The target is a leucine-rich repeat protein from Hexamita inflata.

Target sequence: MQNTFEQEMVQKYLEKCQDNKLLLSKEDLSDFNFIQVLNIKQLTVLYCNSTKFIMSSLPNCLSYLHMERCGLKSIEGIQHLKLTHLNISVNDLTSISAIENMKTLTHLNVCMNNLKSIESVKGLVNLVDLDVQNTHISDISPLKELKSLQKLQLMYNHICDFSPISEHPNKASYMITVQVPVQNE

Starting binder sequence: MKSVGEMFKDRKDVEAIIKWLKYRIKNVMEDLGIDNEELLDKLMEAIKKFAEEVSKASEEDFEKIKEKFFEVLKEILPDEDLLDYVKDLFE

Co-folded model of the target and the binder:
Amino acid sequence: MQNTFEQEMVQKYLEKCQDNKLLLSKEDLSDFNFIQVLNIKQLTVLYCNSTKFIMSSLPNCLSYLHMERCGLKSIEGIQHLKLTHLNISVNDLTSISAIENMKTLTHLNVCMNNLKSIESVKGLVNLVDLDVQNTHISDISPLKELKSLQKLQLMYNHICDFSPISEHPNKASYMITVQVPVQNE
Amino acid sequence: MKSVGEMFKDRKDVEAIIKWLKYRIKNVMEDLGIDNEELLDKLMEAIKKFAEEVSKASEEDFEKIKEKFFEVLKEILPDEDLLDYVKDLFE
């Protein structure tokens, strides 16, 4: 007989799944390595301890990932996914370079992280919705060729040069106000 | 990094902040399988009232205003996951 504890844990989360979607809230994900067997397309994780979570264990069929306020310091290991929607807002990320080749992305939310750079979004030409509010960025030159953007949230950053988005067809709909001074050293 | 509650203290572009909050809350409601526009409207009205109270208050009163707001949230939001999500936006 295989590990009965693992079988019970898998069954617990299978019962939480609805229409290939799983929502987890206020759980400790450090031992959540069996998620690969949950053939889910959408995962929402809110307020979970994820400091030991292994991104490479996420199921290949996943197209929608929302991990908010999970204490994430890295998303390394996410590269195997073909996500259309990624929300990793309100975490402790300093880099999103792991998604730089994820050209399937249409919706990206990385707001309220300490990124300081969004160079990694430069090639994500299919983005229609981008939220980088409150990420400590000042250089938005990576957005220049992202002309499919319909929603763009740039508030609460350190941006003083908006020329990179001046030729964007949908710039009238962007939220670009409330820029803060660069902090003194 | 500025919290959502602190953004309202600045009184800058409050309508854009409220619109941004509505978008985020609606997304979580969809993830939870909650399709209830009346609930969303009630919640957004409570948030608007909170923002107004914060804009008029001294720094000393902020925590009291937030505590009262959390009491209102408990009355409006029956779903525990949604309640916790919204409360944590203001922590």

All structures and binding effects described here are computed; none has been measured.

## Mutant 1

By the model's reckoning, D13→I with L32→Q binds far more weakly than the running best, here the starting design. Binder D13 had hydrogen-bonded to target T177, and binder L32 had rested against target L23. Isoleucine cannot make that bond and glutamine is a poorer hydrophobic partner, but with no reliable pose, neither can be singled out.

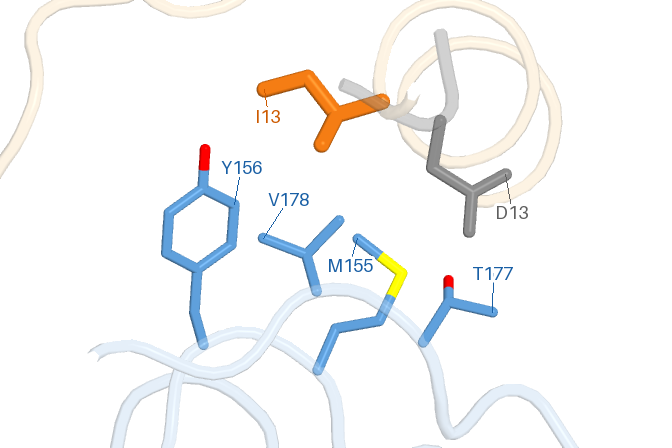
D13→I, with the old side chain gray, the new one orange, and target M155, Y156, T177 and V178 blue. Each close-up shows one of several predicted models, with close polar atoms joined by dashes; the text goes by what most predictions agree on, which may be fewer bonds.

## Mutant 2

D13→L with D31→E likely leaves binding about as tight as in the running best. Leucine gives up the bond to target T177 but lies against Y156 and V178. Glutamate keeps hydrogen bonds to target T44, Y64 and H66, trading the one to Q42 for packing on H66. Neither substitution is kept.

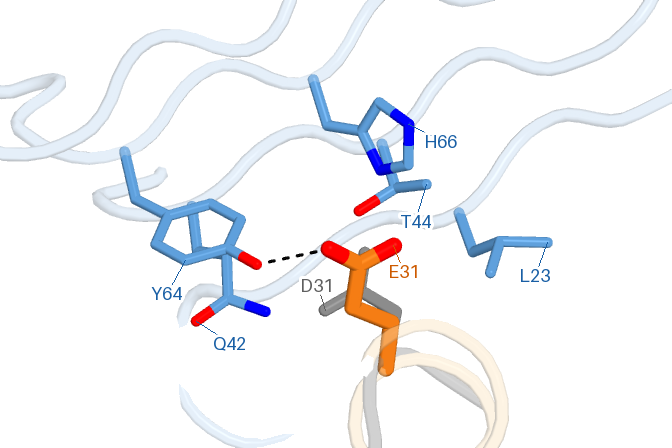
D31→E beside target Q42, T44, Y64 and H66.

## Mutant 3

With M7→I and L89→F, predicted affinity roughly matches the running best. Isoleucine covers target Y156 as methionine did, suggesting that either hydrophobic side chain serves. Binder position 89 only grazes the target before and after. Neither is adopted.

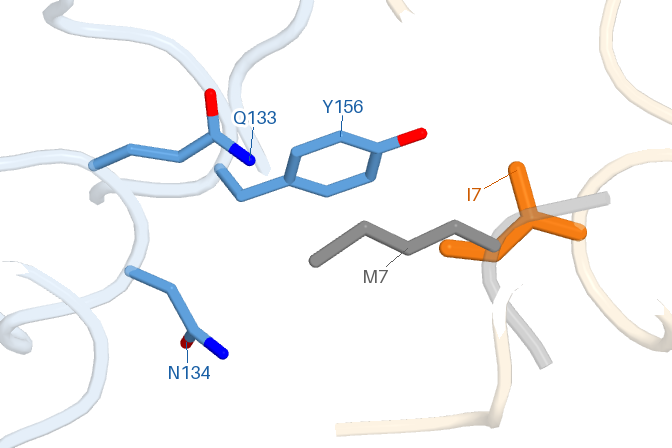
M7→I near target Q133, N134 and Y156.

## Mutant 4

The model rates K19→E with D88→E about as good a binder as the running best. Binder residue 19 leans on target M175 with either charge. Binder E88 stays against target Y47 and exchanges a backbone hydrogen bond to R69 for a salt bridge, perhaps an even trade. The running best stands.

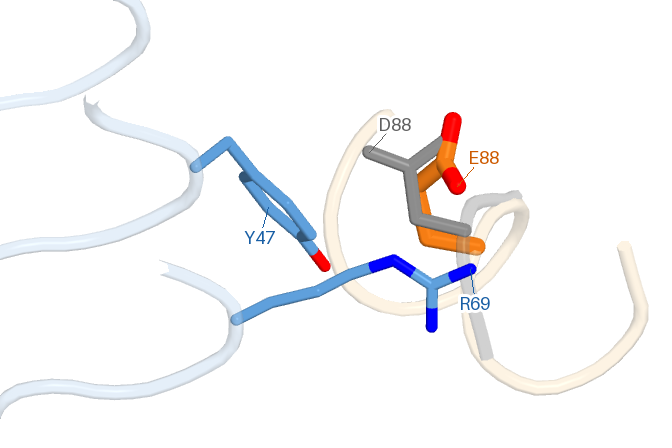
D88→E with target Y47 and R69.

## Mutant 5

M7→G with D81→N likely makes a looser binder than the running best. Glycine has no side chain to cover target Y156, and binder M1 also loses target M112. Binder residue 81 only brushes target L23 and S25 in either form, so the lost packing is the more plausible cause. Both are dropped.

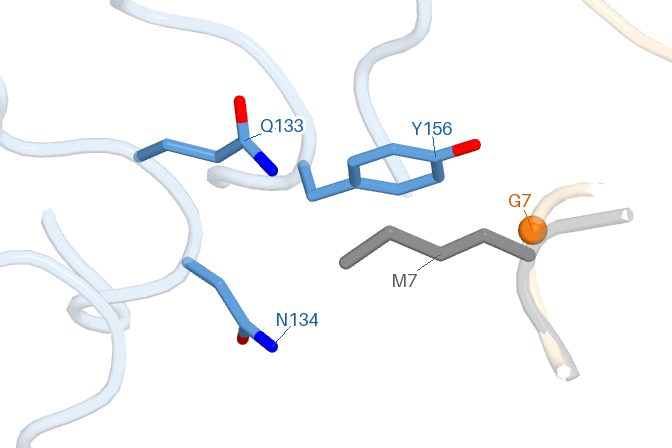
M7→G near target Q133, N134 and Y156.

## Mutant 6

With K2→I and Y23→R, predicted affinity rises above the running best. Binder I2 keeps the backbone hydrogen bond to target N134 and adds hydrophobic contact with Y156. Binder R23 replaces a hydrogen bond to target D129 with a salt bridge, though it lies against the like-charged K151. Binder N27 also gains a bond to target Y64. Either substitution could be responsible, and both are carried forward.

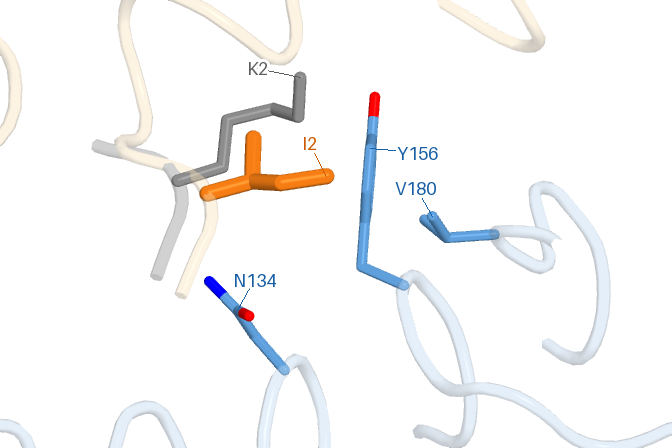
K2→I among target N134, Y156 and V180.

## Mutant 7

By the model's reckoning, R24→N with Y85→R is a far weaker binder than the running best. Both original residues engaged target E68, the arginine through a salt bridge and the tyrosine through packing and a hydrogen bond. Disturbing both may undo this anchor, though the mutant has no dependable pose to confirm it. It is discarded.

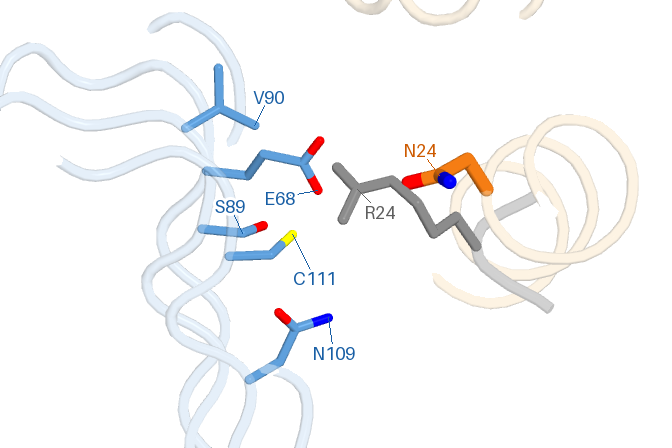
R24→N laid onto the earlier design's pose, near target E68, S89 and N109.

## Mutant 8

D13→E with R24→E likely loosens binding greatly relative to the running best. Binder E13 preserves the bond to target T177. Binder E24 finds a hydrogen bond to target N109, but loses the E68 salt bridge and sits near the negative D131. Charge reversal in this acidic patch is the likelier culprit. Neither is kept.

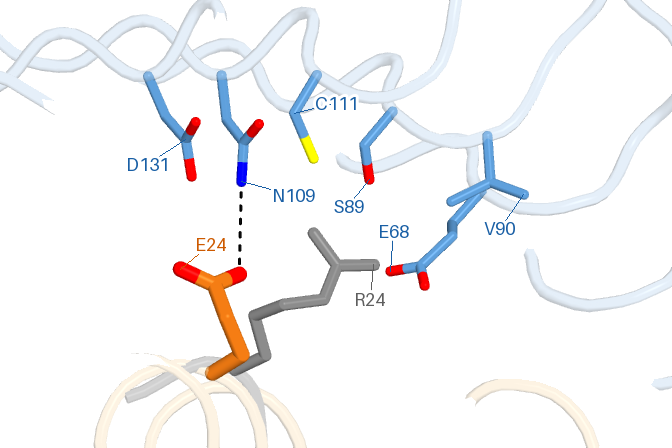
R24→E with target E68, N109 and D131.

## Mutant 9

With D13→Y and R23→E, predicted affinity falls below the running best. Tyrosine packs against target T177 and V178 without the hydrogen bond, while binder K12 loses V178. Binder residue 23 switches its salt bridge from target D129 to K151. That pairing looks reasonable, so the contacts leave the cause unclear. Both are dropped.

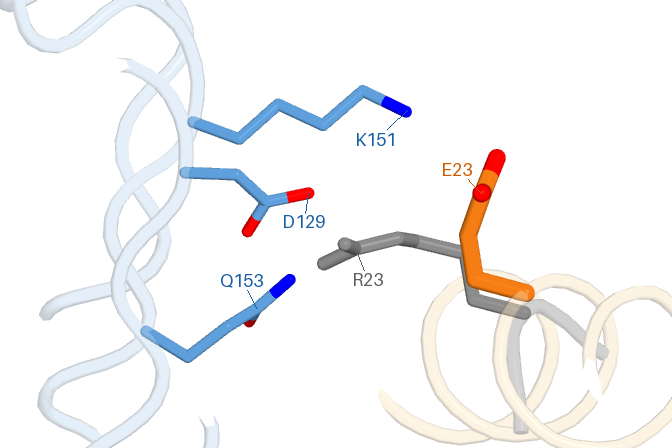
R23→E beside target D129, K151 and Q153.

## Mutant 10

The model puts A16→G with Y85→F about level with the running best. Glycine largely lets go of target M155, which binder D13 now touches. Phenylalanine loses target Y47 and the hydrogen bond to E68 but still packs on E68, suggesting that the hydroxyl is dispensable. Neither is adopted.

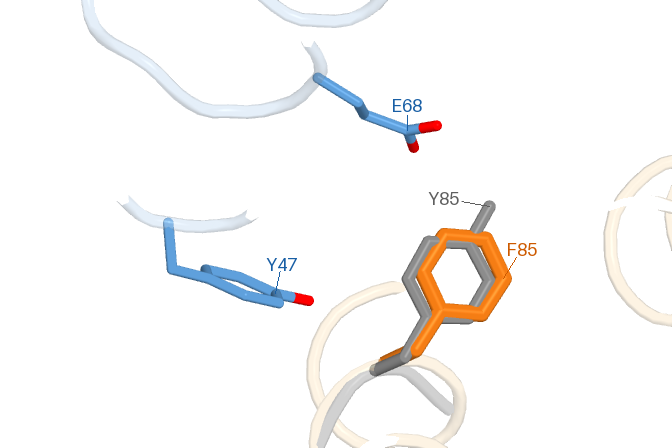
Y85→F with target Y47 and E68.

## Mutant 11

M7→F with D84→E likely gives looser binding than the running best. Binder F7 still meets target Y156, and binder E84 keeps the salt bridge to target K26. However, their backbone hydrogen bonds, to target Y156 and Y47 respectively, disappear, perhaps because the larger side chains seat differently. The pair is discarded.

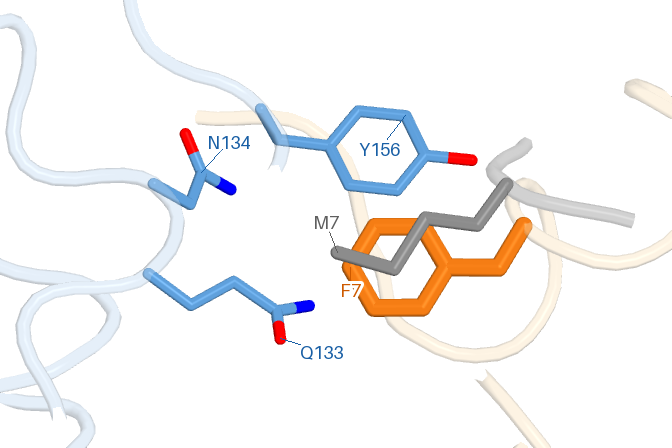
M7→F near target Q133, N134 and Y156.

## Mutant 12

With D13→S and Y85→H, predicted affinity drops relative to the running best. Serine hydrogen-bonds to target Y156 instead of T177. Histidine makes only a backbone bond to target Y47 and leaves E68. Since phenylalanine was tolerated, lost ring packing on E68 may matter, though serine could share the blame. Neither is kept.

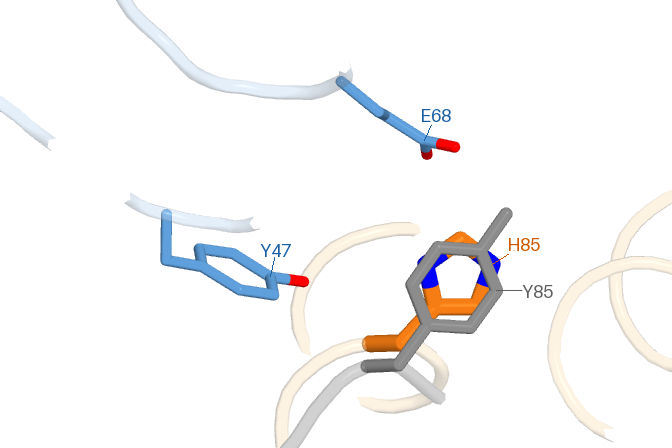
Y85→H with target Y47 and E68.

## Mutant 13

By the model's reckoning, D31→E with E91→N binds more strongly than the running best. The longer carboxylate side chain again bonds to target T44, Y64 and H66 and adds packing on H66. Binder residue 91 makes no lasting contact in either form. D31→E brought no net gain alongside D13→L, so the credit cannot be assigned. Both are carried forward.

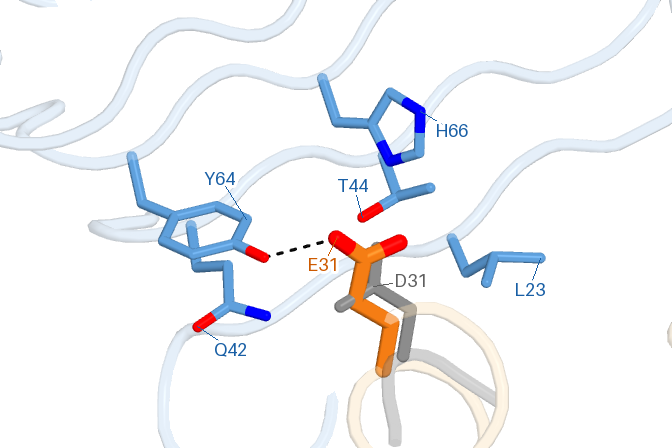
D31→E beside target Q42, T44, Y64 and H66.

## Mutant 14

R23→N with D84→W likely binds neither tighter nor looser than the running best. The salt bridges to target D129 and K26 both go. In return, tryptophan spreads over target K26 and Y47, while binder D81 bonds to target S25 and binder D88 forms a salt bridge with target R69. These changes may offset one another. The running best stands.

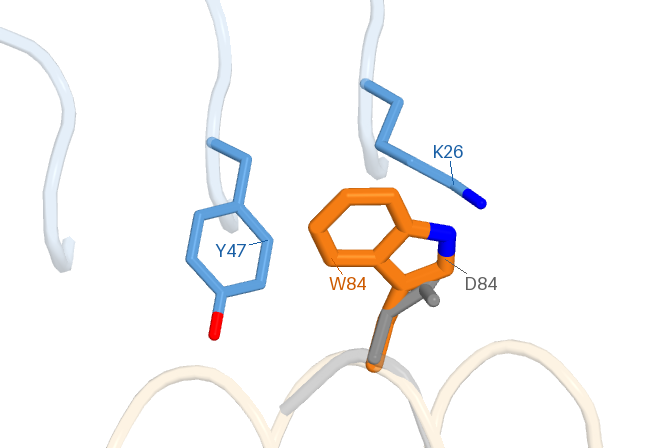
D84→W with target K26 and Y47.

## Mutant 15

With R23→E and E31→Y, predicted affinity falls far below the running best. The model cannot place this mutant with confidence. R23→E appeared earlier in a milder loss, which casts suspicion on the bulky tyrosine replacing the carboxylate that bonded to target T44, Y64 and H66. Both are dropped.

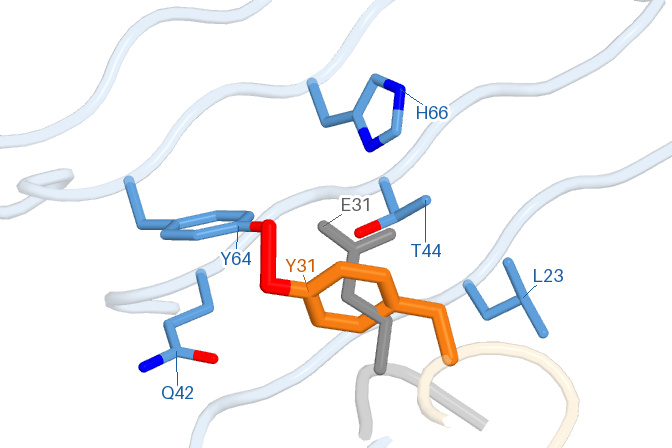
E31→Y near target T44, Y64 and H66.

## Mutant 16

The model rates D10→E with E31→K a much weaker binder than the running best. Binder E10 loses the hydrogen bond to target Y156. Binder K31 still lies against target T44 and Y64, but the bonds to them and to H66 vanish. Lysine cannot accept hydrogen bonds as a carboxylate does, which plausibly explains part of the loss. Neither is kept.

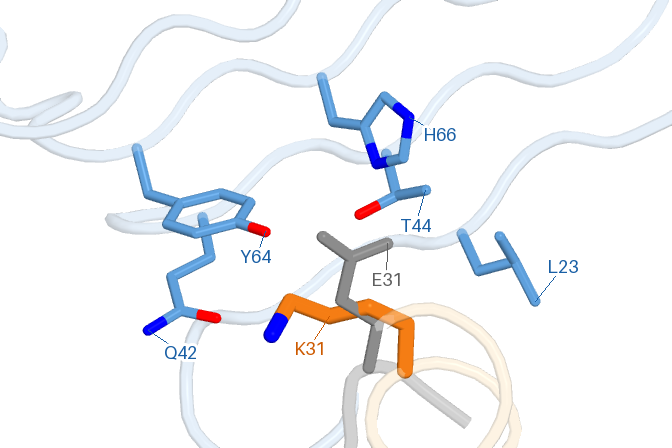
E31→K near target T44, Y64 and H66.

## Mutant 17

V86→A with D88→M likely makes a tighter binder than the running best. Methionine retains the contacts with target Y47 and R69, including the backbone hydrogen bond, and extends to E68. Its flexible, nonpolar chain may suit the ring and aliphatic stems there. Binder residue 86 has no stable target contact, though an indirect contribution is possible. Both are kept.

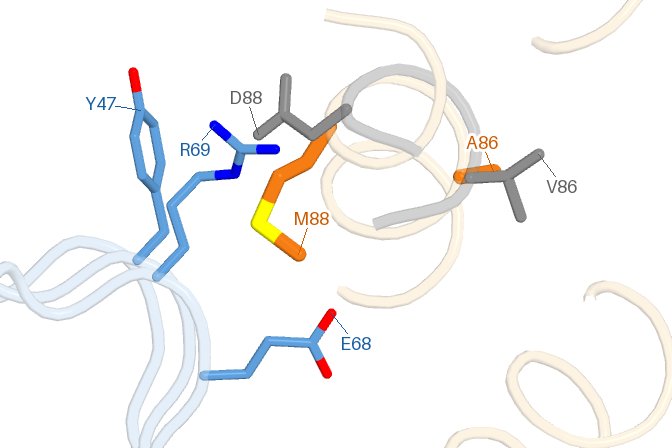
D88→M and V86→A, with target Y47, E68 and R69.

## What the target favors

Mutant 17 is the best design overall, with a confidently modelled interface and much stronger predicted binding than the start. It carries K2→I, Y23→R, D31→E, V86→A, D88→M and E91→N.

Final binder sequence: MISVGEMFKDRKDVEAIIKWLKRRIKNVMEELGIDNEELLDKLMEAIKKFAEEVSKASEEDFEKIKEKFFEVLKEILPDEDLLDYAKMLFN

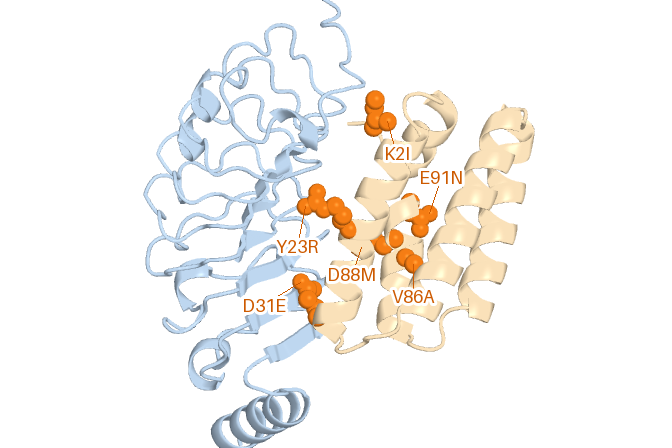
The final complex, with the target pale blue, the binder pale orange, and side chains changed from the start as orange spheres.

On the binder's second helix, the predictions favor a carboxylate at 31, facing target T44, Y64 and H66, and arginine at 24, paired with target E68. Binder R23 pairs with target D129 but appears more replaceable. Binder W20, lying on target M112, Q133 and Q153 and bonded to D131, is central but untested, and L32 on target L23 was never varied alone.

On either side, the predictions favor packing: isoleucine at binder 2 and methionine or isoleucine at 7 against target Y156, tyrosine or phenylalanine at 85 against target E68, and methionine at 88 across target Y47, E68 and R69. Aspartate remains a sound default at binder 10, 13 and 84.

They disfavor mutants with asparagine or glutamate at binder 24, lysine or tyrosine at 31, glycine or phenylalanine at 7, and arginine or histidine at 85. Every substitution was tested with a partner, so each single-position preference is an inference.